# A minibinder against a bacterial DUF4926 domain-containing protein

The target was a DUF4926 domain-containing protein from bacteria.

Target sequence: MKYSLLEVVKLQQDLPDFNLQQGDIGAIVEVYSNPYEAYEVEFCDTKGKTISLLTLKPEQLMPFLDT

Starting binder sequence: GKDEIKEAIKKFKERFISYVKDETSDDILDMINEAFDNLIDRIEREMDDDDDDDDDDDDEDGKSRRSRTRRKILKMLLQFMREIIKFIKKNNKR

Predicted complex (target, then binder):
Amino acid sequence: MKYSLLEVVKLQQDLPDFNLQQGDIGAIVEVYSNPYEAYEVEFCDTKGKTISLLTLKPEQLMPFLDT
Amino acid sequence: GKDEIKEAIKKFKERFISYVKDETSDDILDMINEAFDNLIDRIEREMDDDDDDDDDDDDEDGKSRRSRTRRKILKMLLQFMREIIKFIKKNNKR
């Protein structure tokens, strides 16, 4: 699994239907592996308010806190 | 379970401390570590108390109370992270 529970990630593409854009910050709420690798990600604004909660593939994300 | 979430919180702290360690002084880093440990202790106490309410998971929408707890913890950790990063950036700019 590329990402783990509670890992902070950035969105790699715009998703305007969900009011999200590339670089928006979220964290992994749930990890799925069946039938394929996917992640439930909660994206929050700088005030801590939820923008959207989406299931995404690992290719749509990048690490935020990675070294 | 609860052990999985506790492990994830510890990994969150490790990643965050590694991320900021070169961005601030050792004195401030010690303060950040202590504040983080206090936050973790509070989260773990709340998790233990919430799990004692297993009779009230009658959410007819099918949503798990465990999922709501994970999202609460996530928001606490993200907000803490954002506030500390902002503090470090202000302190470094003077």

All structures and binding changes described here were computational predictions, not measurements.

## Helix 1 and target residues 5 to 8

The first variant combined A8Y and R15V in binder helix 1. Ala8 had rested against target Leu5 and Leu6, while Arg15 touched target Leu65 and formed a salt bridge with Glu7. The variant ranked far worse and could not be placed reliably. Crowding by tyrosine or loss of the charge pair may have contributed.

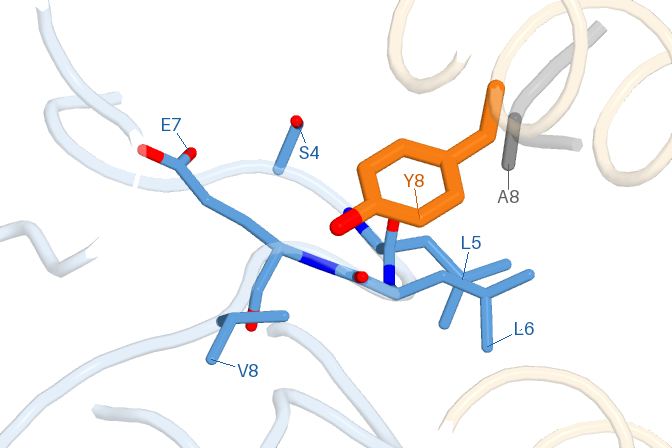
A8Y laid onto the earlier pose near target Leu5, Leu6 and Glu7, with the old side chain gray, the new one orange and target residues blue. Dashes in these pictures mark polar contacts in a single prediction; only those that persist from model to model count as bonds in the text.

I5Y and F12L altered binder Ile5, which lay against target Leu5, and Phe12, which met target Val8. The pair was predicted to diminish binding. Its placement was also uncertain, leaving the cause unclear, and the starting design remained the current lead.

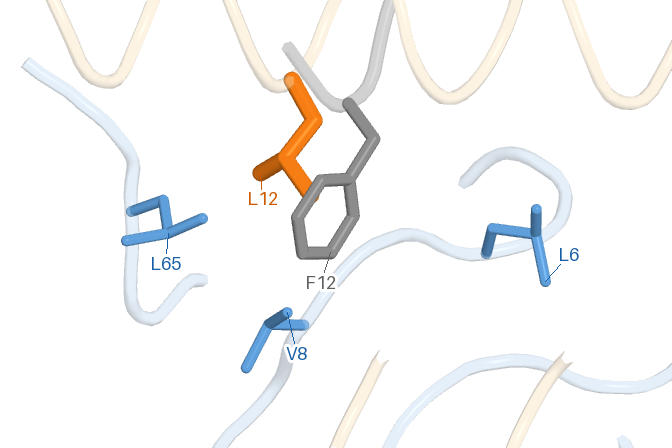
F12L laid onto the earlier pose near target Leu6, Val8 and Leu65.

## Helix 3 on the strands, and helix 1 beside it

L74V and K75M came together in binder helix 3. Leu74 had covered target Leu6, Ala27 and Val29; Lys75 had paired with target Glu42 and hydrogen-bonded to Thr50. This variant ranked better and became the current lead. Val74 retained Ala27, Met75 only grazed the target, and binder Arg15 and Arg70 gained hydrogen bonds to target Ser4 and the Val29 backbone, respectively. The smaller valine may have let the helices settle differently, though neither replacement was tested alone.

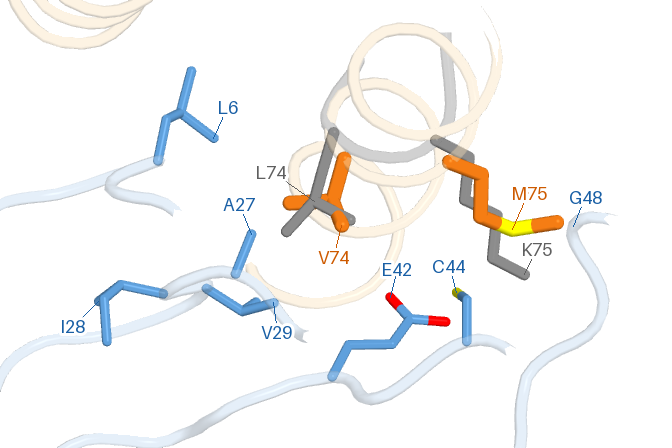
L74V and K75M near target Leu6, Ala27, Val29 and Glu42.

Next came F16L and L78I. Binder Phe16 had touched target Leu65, and Leu78 sat over target Val8, Gly26, Ala27 and Cys44. The variant was predicted to bind worse. Leu16 kept its partner, but Ile78 traded Val8 for Ile25, and helix 1 lost its hold on target Leu5, suggesting a shifted binder.

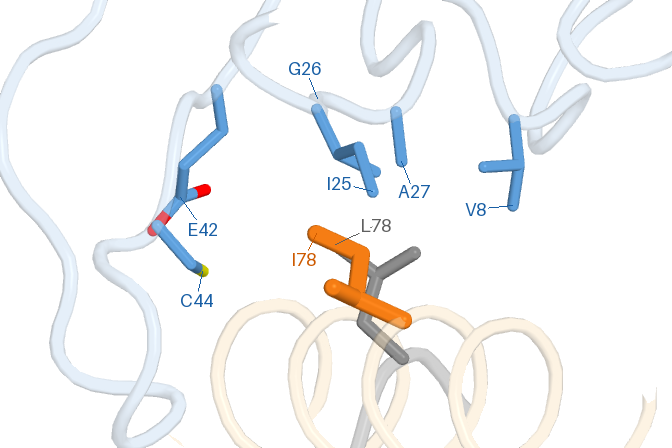
L78I near target Val8, Ile25, Gly26, Ala27 and Cys44.

L78I was then tested alone, changing the same binder leucine over target Val8, Gly26, Ala27 and Cys44. It was predicted to destabilize the complex greatly. Isoleucine only brushed the last three and lost Val8. Since these side chains are isomers, shape probably mattered more than hydrophobicity.

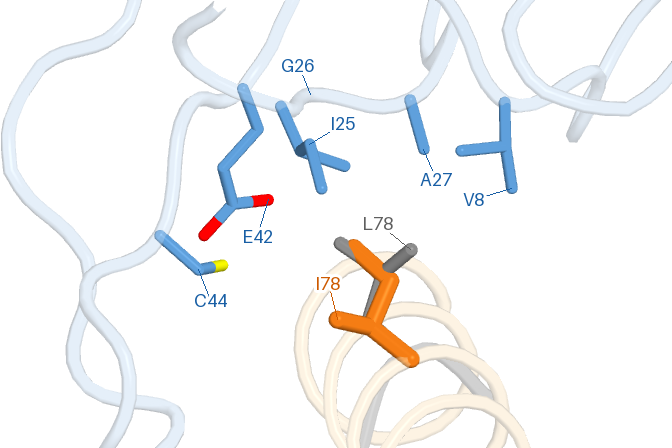
L78I alone near target Val8, Gly26, Ala27 and Cys44.

Another variant joined L78I, at that same patch, with M81F, where binder Met81 had contacted target Val8, Phe64 and Leu65. It ranked far worse. Ile78 lost Val8 and Ala27, Phe81 lost Leu65, and helix 1 again left target Leu5. The added ring evidently did not compensate for the isoleucine.

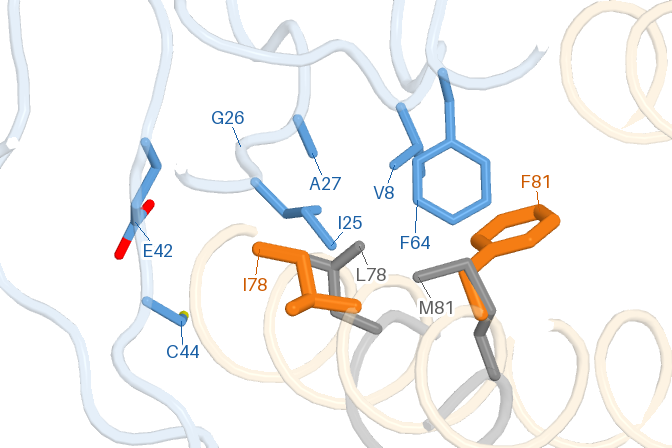
L78I and M81F near target Val8, Gly26, Cys44 and Phe64.

F16M changed the binder ring against target Leu65, while K63R changed a binder loop residue without a persistent partner. Together they were predicted to be strongly deleterious. No dependable arrangement emerged, so contacts could not explain the loss.

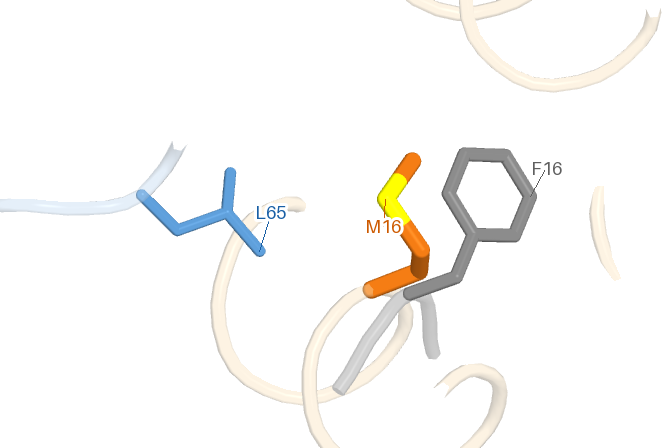
F16M near target Leu65.

F12N replaced the binder phenylalanine against target Val8, and M75K restored lysine where methionine had skimmed target Glu42, Cys44, Gly48 and Thr50. The pair was predicted to boost binding and became the current lead. Asn12 hydrogen-bonded to the target Leu6 backbone, Lys75 met Gly48, and binder Leu77 reached target Leu6 and Val8. An amide can satisfy an exposed strand backbone, and removing the ring may have admitted Leu77, but the lysine could also have contributed.

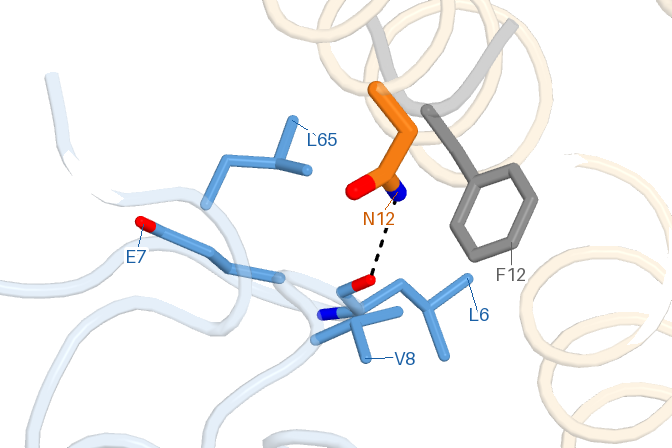
F12N near target Leu6, Glu7 and Val8.

I5L and L78E followed. Binder Ile5 now touched target Leu6, and Leu78 spanned target Val8, Ile25, Gly26, Ala27 and Cys44. This variant was predicted to bind far worse. Leu5 of the binder kept its contact, while Glu78 lost Val8 and hydrogen-bonded to the Ala27 and Cys44 backbones. Those bonds may not have repaid the cost of stripping water from a charge on a nonpolar patch.

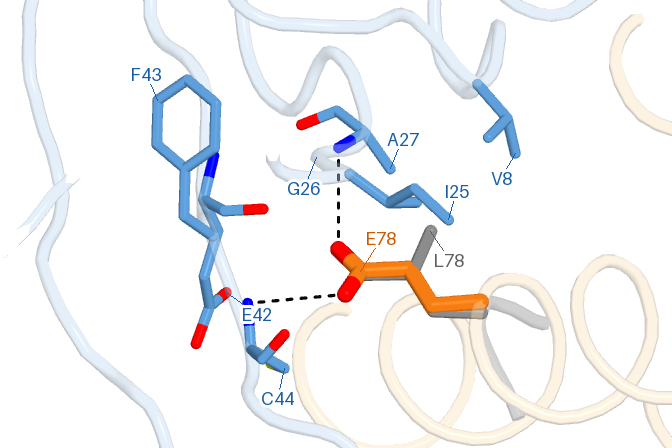
L78E near target Ile25, Gly26, Ala27 and Cys44.

## Helix 3 near target Glu42 and the adjoining loop

R70E reversed the charge of binder Arg70, which had leaned on target Val29 and formed a salt bridge with Glu42. The replacement was predicted to be neutral and was not kept. Glu70 found no lasting partner, suggesting that this bridge was dispensable.

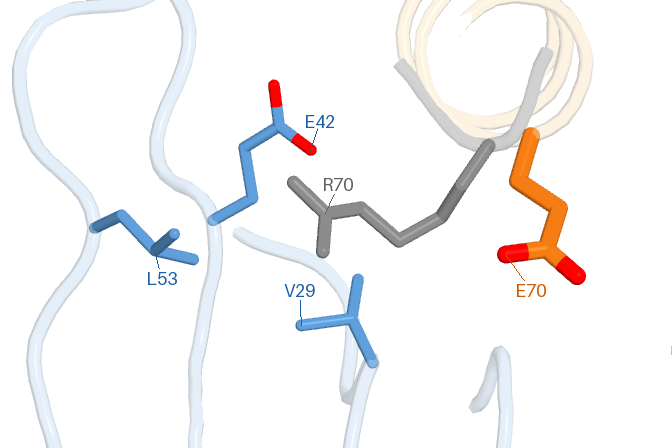
R70E near target Val29, Glu42 and Leu53.

I9F and K75Q changed binder residues touching target Leu6 and Gly48, respectively. The variant ranked about the same, and the current lead stood. Phe9 stayed on Leu6, and Gln75 hydrogen-bonded to target Thr50. A positive charge at 75 thus seemed optional.

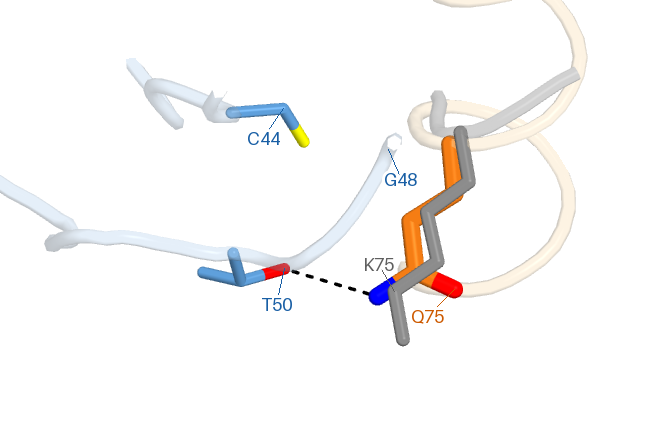
K75Q near target Cys44, Gly48 and Thr50.

L78T shortened the binder leucine spanning target Val8, Ile25, Gly26, Ala27 and Cys44. Predicted binding was essentially unchanged, and leucine stayed. Thr78 held only Ile25 and Gly26, while binder Met81 reached target Val8, perhaps compensating. Threonine branches near the backbone as isoleucine does, so branching alone could not explain the earlier losses, although the surrounding design had also changed.

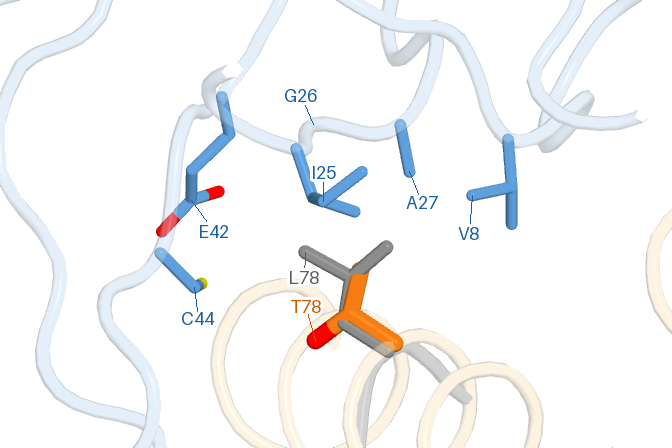
L78T near target Val8, Ile25 and Gly26.

R71Y replaced binder Arg71, then only in glancing contact with target Glu42. It was predicted to diminish binding sharply. Tyr71 lay against target Val29, Glu42 and Leu53, but binder Met81 lost target Phe64 and Arg82 lost Ile25. The ring may have tilted the helix, so added local contact was no guarantee of improvement.

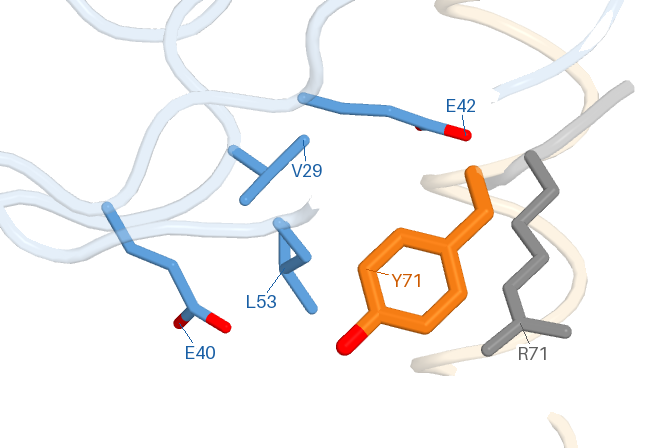
R71Y near target Val29, Glu42 and Leu53.

Q79E added a charge where binder Gln79 had brushed target Thr46. It was predicted to be neutral and was set aside. Glu79 met target Gly48, probably remaining exposed enough for water to accommodate its charge.

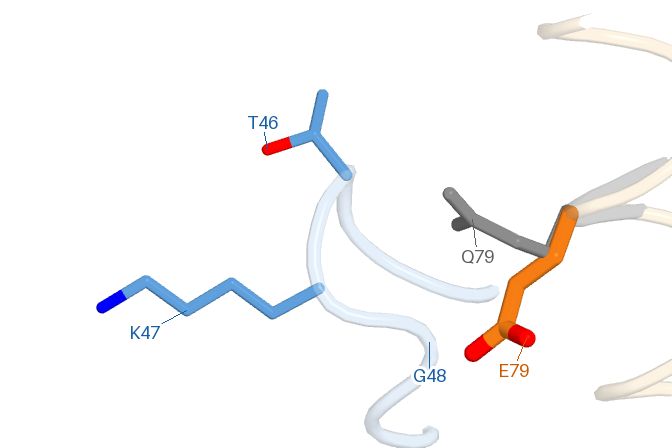
Q79E near target Thr46, Lys47 and Gly48.

A8R and R82M were tried together. Binder Ala8 had touched target Leu6, while Arg82 contacted target Ile25 and Thr46 and hydrogen-bonded to the Cys44 backbone. The variant ranked worse. Arg8 gained a salt bridge with target Glu7 and a hydrogen bond to Ser4, but binder Arg15 lost Glu7. Met82 lay along target Cys44, Asp45 and Thr46 without the backbone bond. Competition between the arginines or that missing bond could explain the decline.

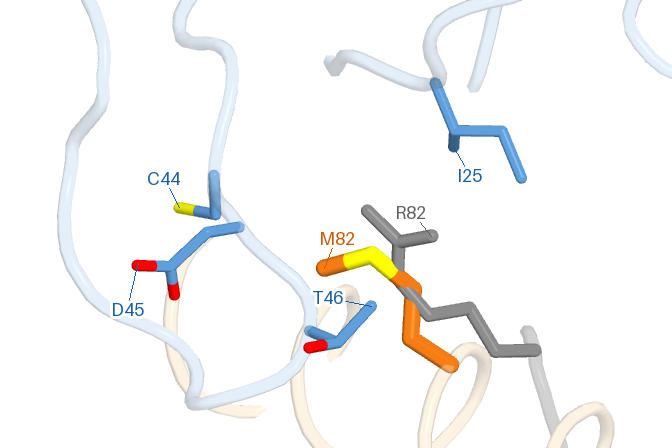
R82M near target Ile25, Cys44, Asp45 and Thr46.

## The target's C-terminal loop and the strand face

M81Q changed the binder methionine resting on target Phe64. It was predicted to stabilize the complex and became the current lead. Gln81 only grazed target Val8, Phe64 and Leu65, while binder Ala8 and Arg70 reached target Leu5, and Arg71 reached Val29. The benefit may have come from better seating elsewhere.

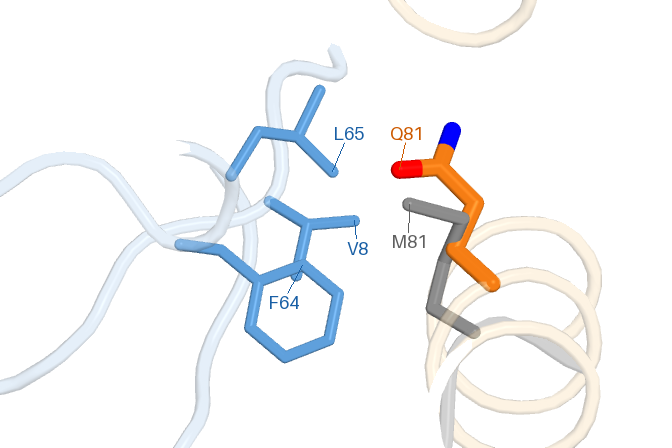
M81Q near target Val8, Phe64 and Leu65.

Y19K altered binder Tyr19, which lay on target Leu65, and K93N altered a binder residue with no regular partner. The pair was predicted to bind worse. Lys19 still touched Leu65 and Asn93 remained unengaged. A flexible lysine plausibly covered the leucine less well than a ring.

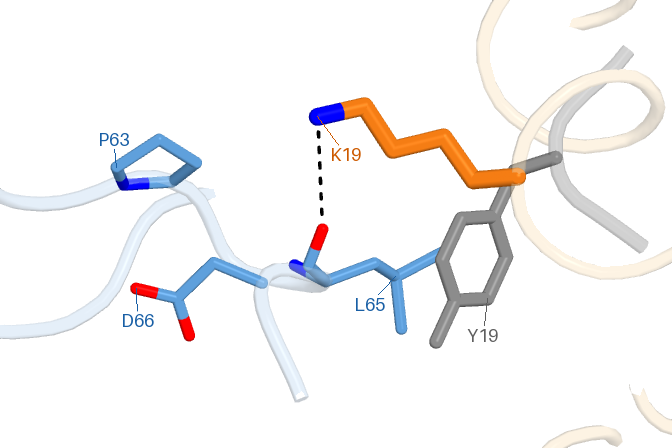
Y19K near target Pro63, Leu65 and Asp66.

R71K kept the charge of binder Arg71, which now lay on target Val29 and formed a salt bridge with Glu42. It was predicted to be strongly deleterious. Lys71 touched Glu42 and Leu53 but lost both the bridge and Val29. Together with the tyrosine result, this suggested that arginine's reach and flat, charged tip mattered.

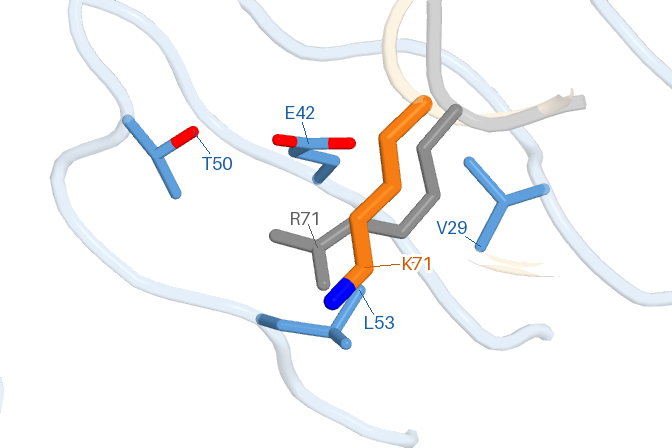
R71K near target Val29, Glu42 and Leu53.

Y19K was also paired with Q81F, changing the binder tyrosine on target Leu65 and the glutamine grazing target Val8, Phe64 and Leu65. This variant ranked worse. Lys19 touched Leu65 and Thr67, and Phe81 met Val8 and Phe64, but the target Leu5 and Val29 contacts gained with glutamine disappeared. Either replacement could have been responsible.

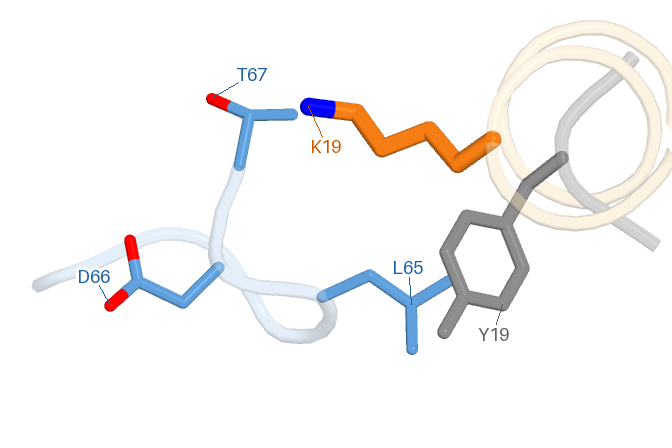
Y19K near target Leu65, Asp66 and Thr67.

## What the target favors

The best design was the lead produced by M81Q. It differed from the start by F12N, L74V and M81Q, ranked far better, and had a confidently predicted interface.

Final binder sequence: GKDEIKEAIKKNKERFISYVKDETSDDILDMINEAFDNLIDRIEREMDDDDDDDDDDDDEDGKSRRSRTRRKIVKMLLQFQREIIKFIKKNNKR

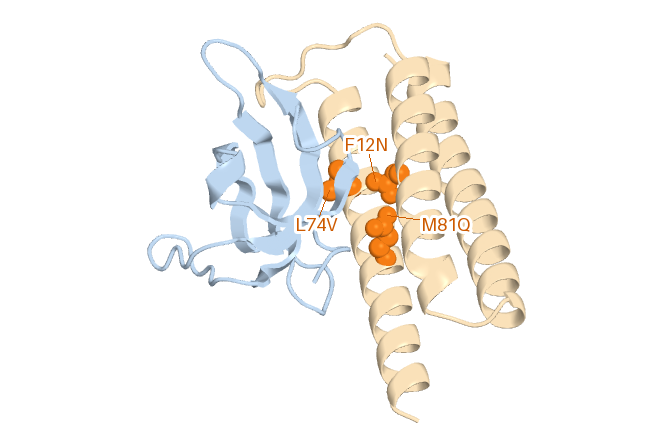
The final complex, with the target pale blue, the binder pale orange and side chains differing from the start as orange spheres.

The predictions favored a nonpolar centre on binder helix 3, with Val74 over target Leu6, Ala27 and Val29, and Leu78 over target Val8, Ile25, Gly26, Ala27 and Cys44. Threonine was tolerated at 78, but isoleucine was not, and a charge there looked risky. Beside this centre, binder position 71 strongly preferred arginine against target Glu42, and position 81 preferred glutamine to methionine. Binder positions 70, 75 and 79 were more forgiving.

Evidence from paired replacements was weaker. It favored binder Asn12 and Arg82 as hydrogen-bond partners for the target backbone, a small Ala8 beside target Leu5 and Leu6, and aromatic Phe16 and Tyr19 against target Leu65. The predictions argued against rings at binder positions 71 and 81, and against assuming that a similar side chain, such as lysine for arginine or isoleucine for leucine, would fit the same place.